# Editing a nanobody against a putative pterin-4-alpha-carbinolamine dehydratase

The target is a putative pterin-4-alpha-carbinolamine dehydratase from Alphaproteobacteria. Its binding site spans helices near both ends of the chain and neighbouring strand and loop segments, mixing acidic side chains with hydrophobic patches.

Target sequence: MADLLPESERDAALAPLLESGWTVADGRDALTRSYQFRNFIDAFGFMTRAAIWAEKWKHHPEWSNVYNRVDVTLTTHDAGGLTELDVKLAKKMNQLADD

Starting nanobody: EVQLVESGGGLVQPGGSLTLSCAASGFTFSTSRMAWYRQAPGKKRELVAGIDGNGYTFYMDSVKGRFTISRDNAKNSVYLQMNSLRAEDTAVYYCATNILSTSSPRRRKPVILWGQGTLVTVSS

Backbone model:
């Protein structure tokens, strides 16, 4: 089980994600992002590929899809905030969205 | 047209302070992510600090505790308060933001846009 990001490493770990379009949620230690694709096919394809990695790592997003938009929230409930697993999955989702 | 205009750079002695400002226009500032980068002679541009639309701030370890980023949505401006300046802080400082590009066939990708920069020199 992953622990909360150490305070000394937190900003460095989050900086690339914040640059790419993620943000920290209001009122909650969680990462959020909206991905907007050309159409539903691309959005659902992204979700399908992301879900495979989420299951492999046993770390699943809170997310929704409306047509070409996928809204994602990542947090680690057992830790009460952001862990390395959230950062890892966020990075993978960015990679998959670019592909 | 997106514009980012930095100001406030200058010559300062070690241990001194400066405040950098960045005036932004041409996009929805209040929800945008803003950041400061710097580039020292002969080095690559590096992230210094950032602030998102929710007000979450982040700092690289080299400036943590000495620099403070803030924003004023009413003035479409972002600031970098630099204290306890050191010679290694000498660099051109750039204000930056992301916009969504339409060049990707699958989705709109964020692209970093830069201002022209303002020079900070820390020297005796």
């Amino acid at each position: 089980m992953a622990d909360l990001l150490p305070e000394s490493e937190r900003d460095a770990a989050l900086a690339p994600l914040l640059e790419s379009g993620w943000t920290v949620a209001d009122g909650r230690d969680a990462l959020t992002r909206s991905y907007q694709f050309r159409n539903f096919i691309d959005a659902f394809g992204f979700m399908t590929r992301a879900a495979i990695w989420a299951e492999k790592w046993k770390h699943h997003p809170e997310w929704s899809n409306v047509y070409n938009r996928v809204d994602v929230t990542l947090t680690t409930h057992d830790a009460g905030g952001l862990t390395e697993l959230d950062v890892k999955l966020a990075k993978k989702m960015n990679q998959l969205a670019d592909d | 047209e997106v514009q980012l205009v930095e100001s406030g750079g200058g010559l300062v002695q070690p241990g001194g302070s400066l405040t950098l400002s960045c005036a932004a226009s041409g996009f929805t500032f209040s929800t945008s992510r803003m950041a400061w980068y710097r580039q020292a002679p002969g080095k690559k541009r590096e992230l210094v600090a950032g602030i998102d639309g929710n007000g979450y701030t982040f700092y690289m370890d080299s400036v943590k505790g000495r620099f403070t980023i803030s924003r004023d949505n009413a003035k479409n401006s972002v600031y970098l308060q630099m204290n306890s300046l050191r010679a290694e802080d000498t660099a051109v400082y750039y204000c930056a933001t992301n916009i969504l590009s339409t060049s990707s066939p699958r989705r709109r990708k964020p692209v970093i846009l830069w201002g022209q920069g303002t020079l900070v020199t820390v020297s005796s």

Numbering is sequential along each chain, not by an antibody scheme. All structures and binding outcomes here are computed rather than measured.

The nanobody's first two binding loops, CDR1 and CDR2, join framework residues in facing the target from Asp11 to Val24. CDR3 reaches target Phe37, Arg38 and Ala97 to Asp99. Each mutant is made from, and compared with, the incumbent, the best design so far.

## 1. Position 108

The edit is arginine 108 to leucine, in CDR3, where the arginine only grazes target Gln36. Predicted binding is reduced, and the starting design remains the incumbent. The mutant cannot be placed reliably on the target, and so faint an original contact does not explain the loss.

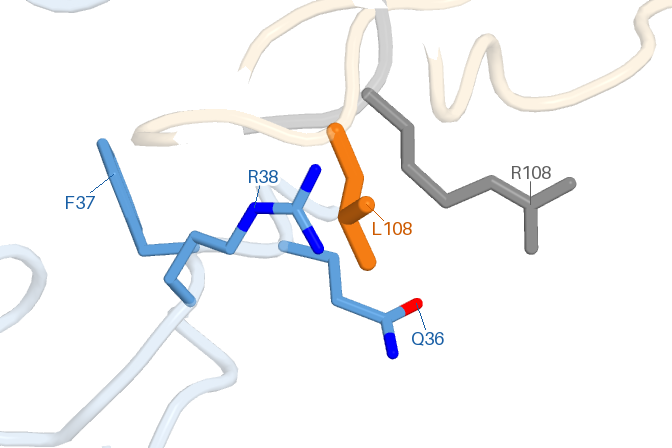
Arginine 108 to leucine, with the old side chain gray, the new one orange, and target Gln36, Phe37 and Arg38 blue. Here and below, any dashes link polar atoms that lie close in one sampled model; some don't hold up in repeat predictions, and the text doesn't count them.

## 2. Position 58

In CDR2, phenylalanine 58 to histidine replaces a ring resting on target Asp11, Ala15 and Leu18. The mutant ranks worse and is set aside. Its binding geometry is uncertain, but histidine may be too polar for this largely hydrophobic helix face.

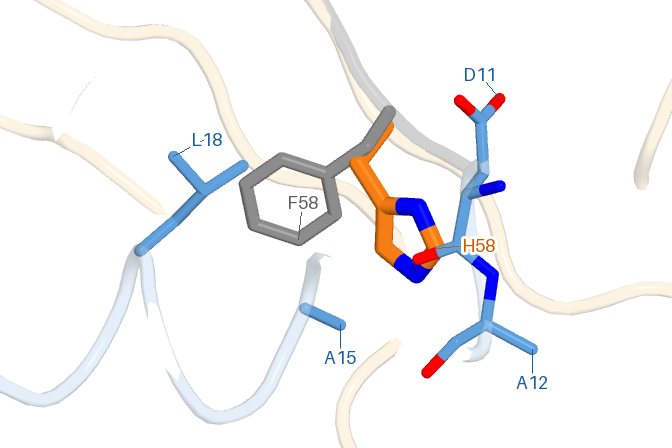
Phenylalanine 58 to histidine, laid onto the incumbent's pose beside target Asp11, Ala15 and Leu18.

## 3. Position 109

Lysine 109 to arginine alters a CDR3 residue lying against target Asp98. Computed binding goes down, so lysine stays. No dependable complex emerges; since both residues are positive, charge alone appears insufficient here.

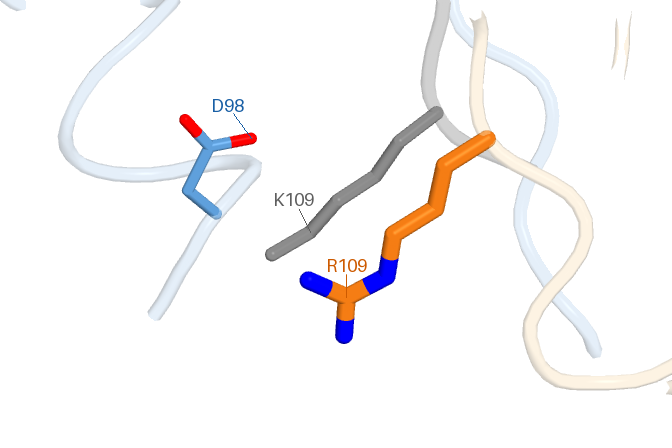
Lysine 109 to arginine, laid onto the incumbent's pose beside target Asp98.

## 4. Positions 33 and 54

This mutant combines arginine 33 to isoleucine in CDR1 with asparagine 54 to glutamate in CDR2. The arginine touches target Leu18 and Glu19 and hydrogen-bonds to the Leu18 backbone, while the asparagine bonds to the backbone of target Val24.

The result is a predicted loss, and neither edit is kept. The pose is unresolved. Lost hydrogen bonds or added negative charge near an acidic surface could be responsible.

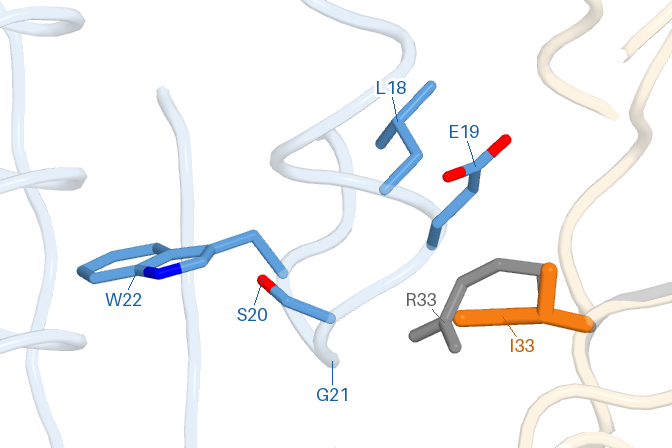
Arginine 33 to isoleucine, laid onto the incumbent's pose near target Leu18 and Glu19.

## 5. Positions 59 and 109

Tyrosine 59 to aspartate in CDR2 accompanies lysine 109 to leucine. The tyrosine brushes target Asp11, and the lysine meets target Asp98. This mutant is expected to be a weaker binder and is dropped. Its contacts are uncertain, though both edits make the binder more negative near target aspartates, which is plausibly unfavorable.

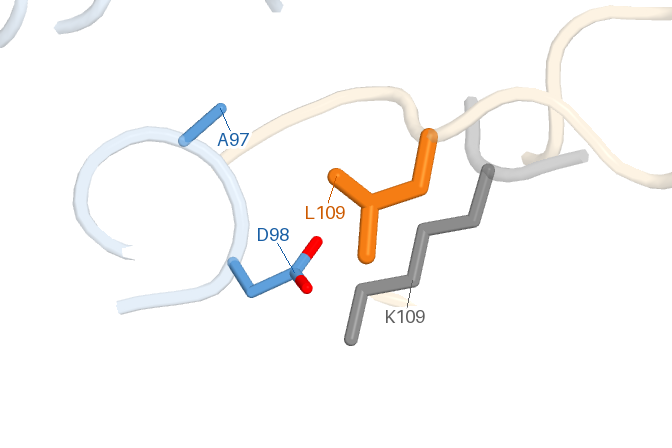
Lysine 109 to leucine, with target Ala97 and Asp98.

## 6. Positions 58 and 107

The edits are phenylalanine 58 to tryptophan, against the target helix, and arginine 107 to glycine in CDR3. The arginine touches target Phe37 and Ala97, hydrogen-bonds to the Ala97 backbone and forms a salt bridge with Asp98, but lies near the target's positive Arg33.

The pair ranks worse, leaving the incumbent in place. No trustworthy pose results. Tryptophan may crowd the helix, or glycine may sacrifice packing and loosen the loop.

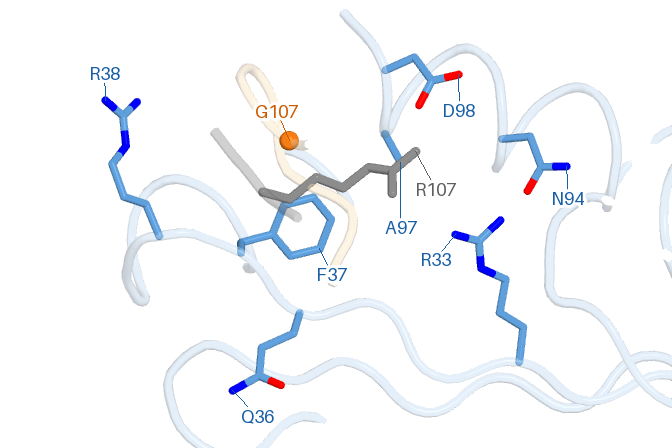
Arginine 107 to glycine, with target Arg33, Phe37, Ala97 and Asp98.

## 7. Positions 56 and 98

Tyrosine 56 to methionine in CDR2 is paired with asparagine 98 to tyrosine in CDR3. Tyr56 hydrogen-bonds to target Asp11 and covers Leu14, Leu18 and Val24; Asn98 bonds to the backbone of target Glu19. Predicted binding is essentially unchanged, and the incumbent stays.

The nanobody shifts, with Met56 skimming target Asp26 and Tyr98 resting on Glu19. Binder Asp61 gains contacts with target Arg10 and Asp11, while CDR3 loses contacts with target Phe37 and Arg38 but escapes the repulsion from target Arg33. These changes may roughly cancel.

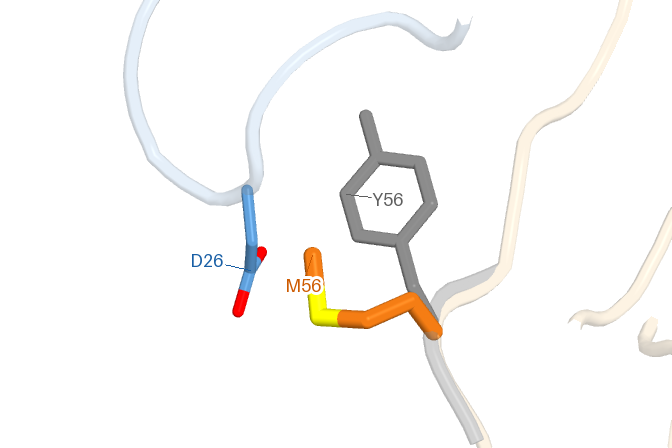
Tyrosine 56 to methionine near target Asp26, with the old binder laid onto the new pose.

## 8. Positions 107 and 112

Arginine 107 to tyrosine comes with isoleucine 112 to leucine, both in CDR3. The arginine pairs with target Asp98 close to target Arg33, whereas the isoleucine has no consistent contact. Predicted binding is improved, and this mutant becomes the incumbent.

Tyr107 lies against target Phe37, Ala97 and Asp98 and hydrogen-bonds to Asp98; Leu112 still lacks a steady partner. Elsewhere, binder Tyr56 bonds to target Arg10, and binder Arg108 settles against Gln36. A neutral ring plausibly preserves packing while relieving repulsion, although this mutant does not separate the edits.

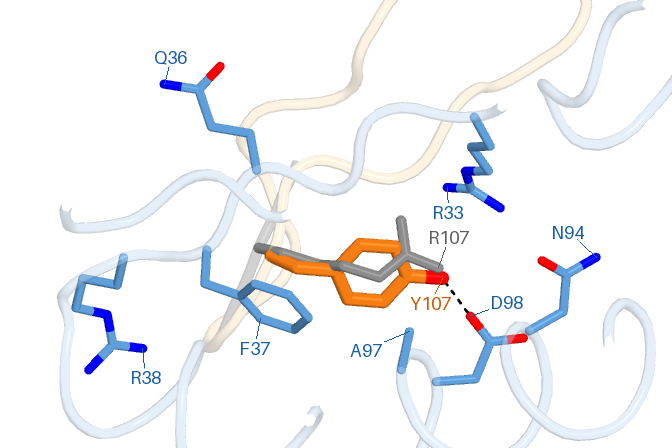
Arginine 107 to tyrosine, with target Arg33, Phe37, Ala97 and Asp98.

## 9. Position 107

Tyrosine 107 to leucine replaces the ring that meets target Phe37, Ala97 and Asp98. Computed binding goes down, so tyrosine is retained. The new contacts are unresolved, but leucine is also neutral, suggesting that the ring or its hydroxyl contributes beyond removing a charge.

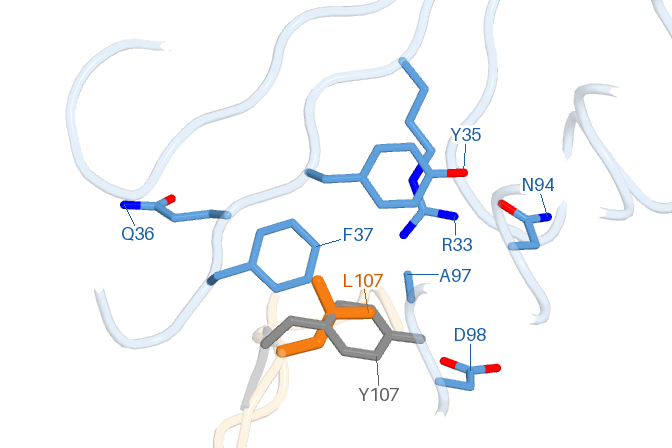
Tyrosine 107 to leucine, with target Tyr35, Phe37, Ala97 and Asp98.

## 10. Position 110

Proline 110 to valine changes a CDR3 residue that leans on target Arg33. The predicted loss is large, and proline stays. The mutant has no reliable placement. Proline restricts the backbone and may hold the loop in a shape that fits the target.

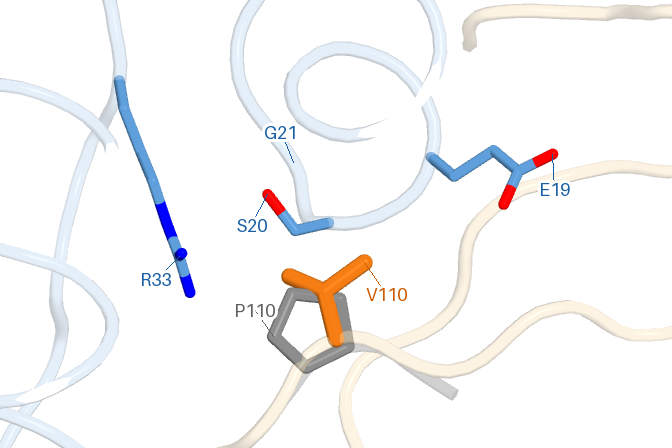
Proline 110 to valine, with target Ser20, Gly21 and Arg33.

## 11. Position 58

Phenylalanine 58 to valine shrinks the side chain facing target Asp11, Ala15 and Leu18. The mutant ranks far better and takes over as incumbent.

Val58 reaches the same residues. Binder Tyr107 adds contact with target Tyr35, while binder Arg33 loses its hydrogen bond to target Leu18 and binder Leu47 leaves target Glu19. A compact nonpolar group may let the nanobody seat better, though the contacts do not fully explain so large a gain.

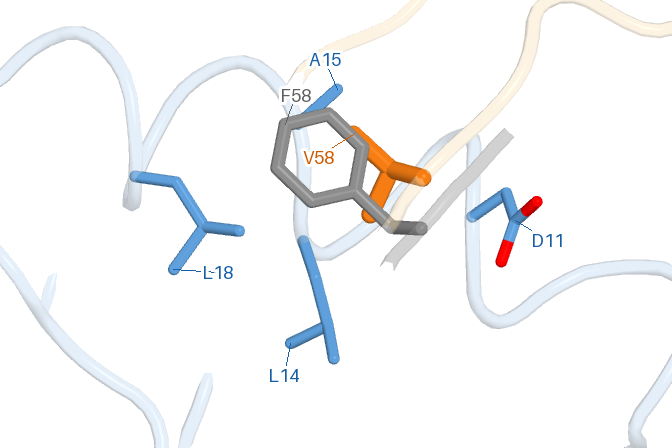
Phenylalanine 58 to valine, with target Asp11, Leu14, Ala15 and Leu18.

## 12. Position 112

Leucine 112 to phenylalanine enlarges a residue that now just reaches target Glu19. Predicted binding is sharply reduced, and the edit is discarded. Phe112 finds no lasting contact, and binder Val58 loses target Ala15 and Leu18. The ring may therefore disturb how the nanobody sits on the helix.

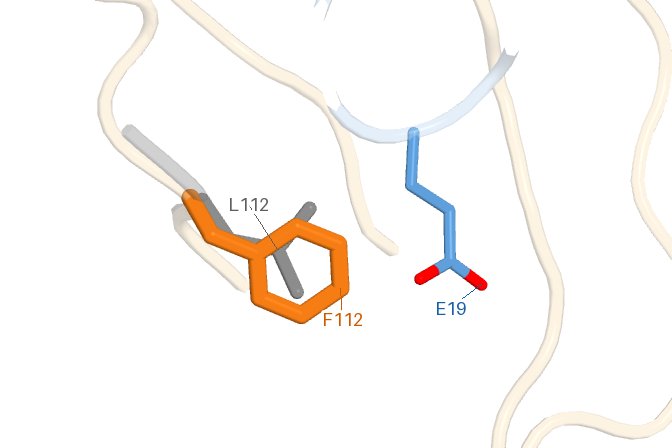
Leucine 112 to phenylalanine, with target Glu19.

## 13. Position 33

In the binder, arginine 33 to tryptophan replaces a side chain still touching target Leu18 and Glu19. There is a predicted gain, making this mutant the incumbent. Trp33 keeps both partners, although binder Val58 loses target Leu18. With the arginine's hydrogen bond already gone, a broad ring may cover this surface better.

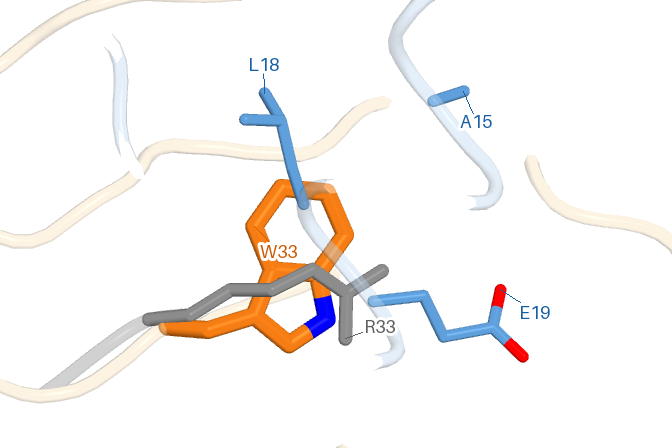
Arginine 33 to tryptophan, with target Ala15, Leu18 and Glu19.

## 14. Position 56

The edit is tyrosine 56 to arginine. The tyrosine now hydrogen-bonds to target Arg10 and rests on Leu14 and Val24. This mutant is expected to be a much weaker binder and is not kept.

Arg56 retains target Val24 and bonds to the Ala25 backbone, but gives up Arg10 and Leu14. A positive side chain probably suits a hydrophobic patch beside another arginine poorly.

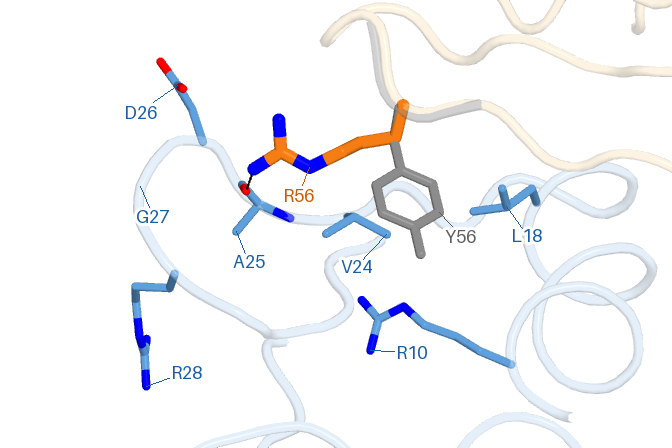
Tyrosine 56 to arginine, with target Arg10, Val24 and Ala25.

## 15. Positions 56 and 110

Here tyrosine 56 to arginine joins proline 110 to glutamine. The tyrosine meets target Arg10, Leu14 and Val24, and the proline meets target Ser20 and Arg33. Computed binding goes down steeply, so the incumbent stands.

Arg56 forms a salt bridge with target Asp26 and bonds to the Val24 and Ala25 backbones. Gln110 touches target Ser20 and Gly21, while binder Asp52 loses target Thr23 and Val24. The new polar contacts apparently cannot replace the original fit, and either edit could contribute.

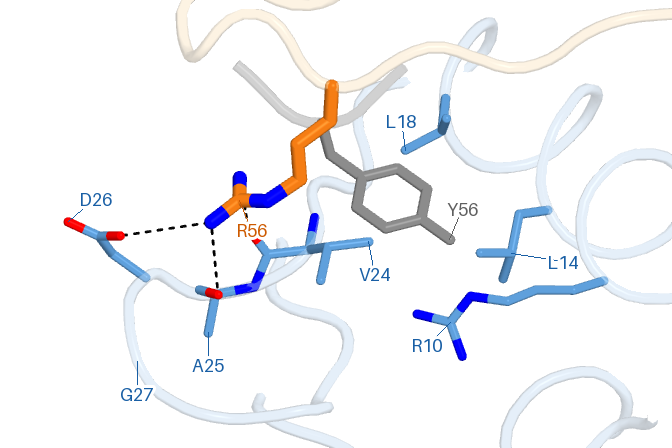
Tyrosine 56 to arginine, with target Arg10, Val24, Ala25 and Asp26.

## 16. Positions 109 and 110

Lysine 109 to threonine and proline 110 to alanine alter adjacent residues. The lysine now forms a salt bridge with target Asp98, and the proline abuts target Ser20 and Arg33. The mutant ranks far worse, and both edits are dropped. Its pose is uncertain; losing the charge pair, the loop's stiffness or both could account for the result.

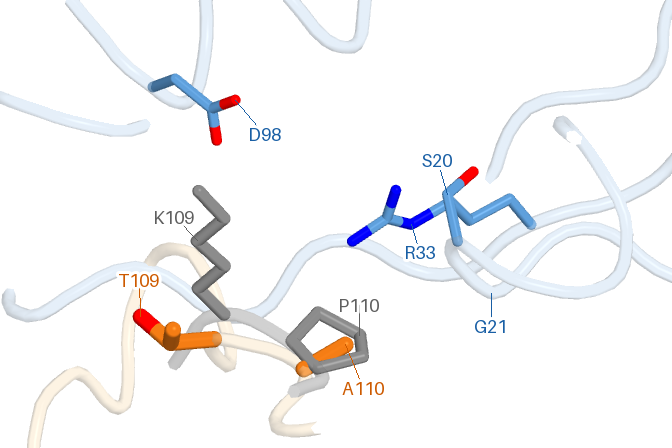
Lysine 109 to threonine and proline 110 to alanine, laid onto the incumbent's pose near target Ser20, Arg33 and Asp98.

## 17. Positions 33 and 58

Tryptophan 33 to phenylalanine is combined with valine 58 to isoleucine. The tryptophan covers target Leu18 and Glu19, and the valine touches target Asp11 and Ala15. The mutant ranks about level with the incumbent, which stays. Both new residues keep these contacts, and Ile58 adds target Leu18, suggesting some tolerance within each side-chain class.

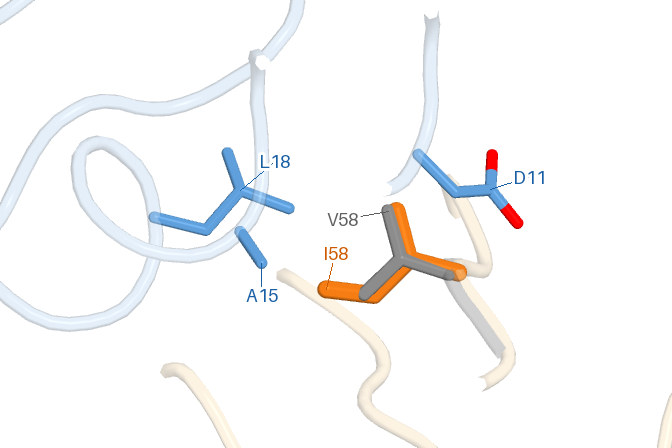
Valine 58 to isoleucine, with target Asp11, Ala15 and Leu18.

## 18. Position 112

Leucine 112 to isoleucine restores the starting residue where leucine now rests on target Glu19. Predicted binding is about the same, so leucine remains. Ile112 makes the same contact. This hints that Tyr107 supplied the gain in mutant 8, although the surrounding design has since changed.

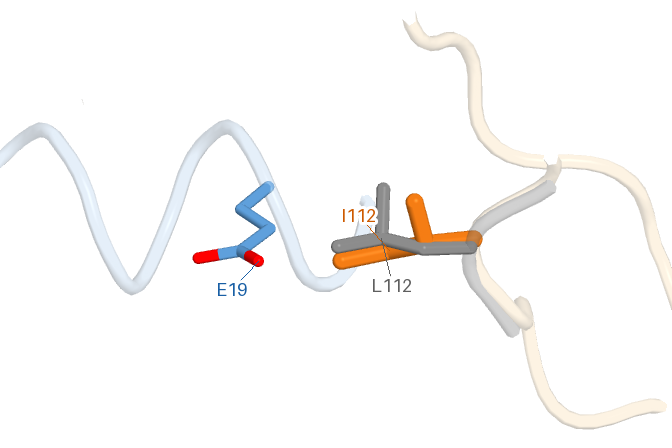
Leucine 112 to isoleucine, with target Glu19.

## What the predictions favor

The best design is mutant 13, expected to be a much stronger binder than the start. It carries arginine 33 to tryptophan, phenylalanine 58 to valine, arginine 107 to tyrosine and isoleucine 112 to leucine.

Final nanobody: EVQLVESGGGLVQPGGSLTLSCAASGFTFSTSWMAWYRQAPGKKRELVAGIDGNGYTVYMDSVKGRFTISRDNAKNSVYLQMNSLRAEDTAVYYCATNILSTSSPRYRKPVLLWGQGTLVTVSS

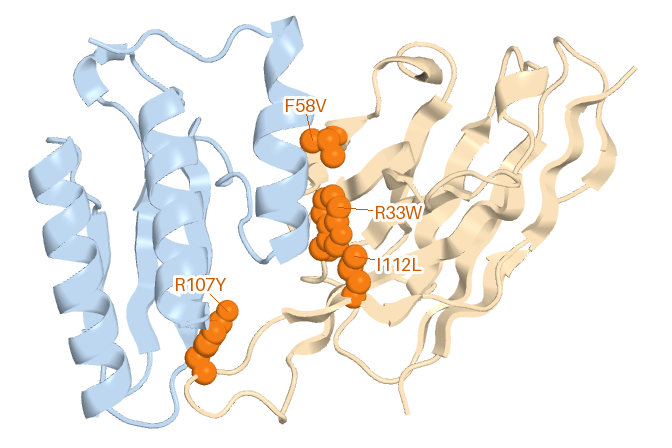
The final complex, with the target pale blue, the binder pale orange and side chains that differ from the start as orange spheres.

Along the target helix bearing Asp11 and Leu18, the predictions favor an aromatic residue at binder position 33 and a compact, branched hydrophobic one at 58. Binder Tyr56 combines packing with a hydrogen bond to target Arg10. Binder Tyr37, Asp52, Asn54, Lys64 and Asn98 supply surrounding polar contacts, although none is tested alone.

In CDR3, they favor tyrosine at 107 against target Tyr35, Phe37 and Ala97, lysine at 109 beside target Asp98, proline at 110, and leucine or isoleucine at 112. Binder Arg106 and Arg108 make backbone hydrogen bonds with target Arg38 and Gln36.

The predictions disfavor arginine at binder position 56, histidine at 58, leucine at 107 or 108, arginine at 109, phenylalanine at 112 and replacement of Pro110. Despite the site's acidity, they favor well-fitted neutral side chains on its hydrophobic patches, with positive charge where it can pair with a target aspartate.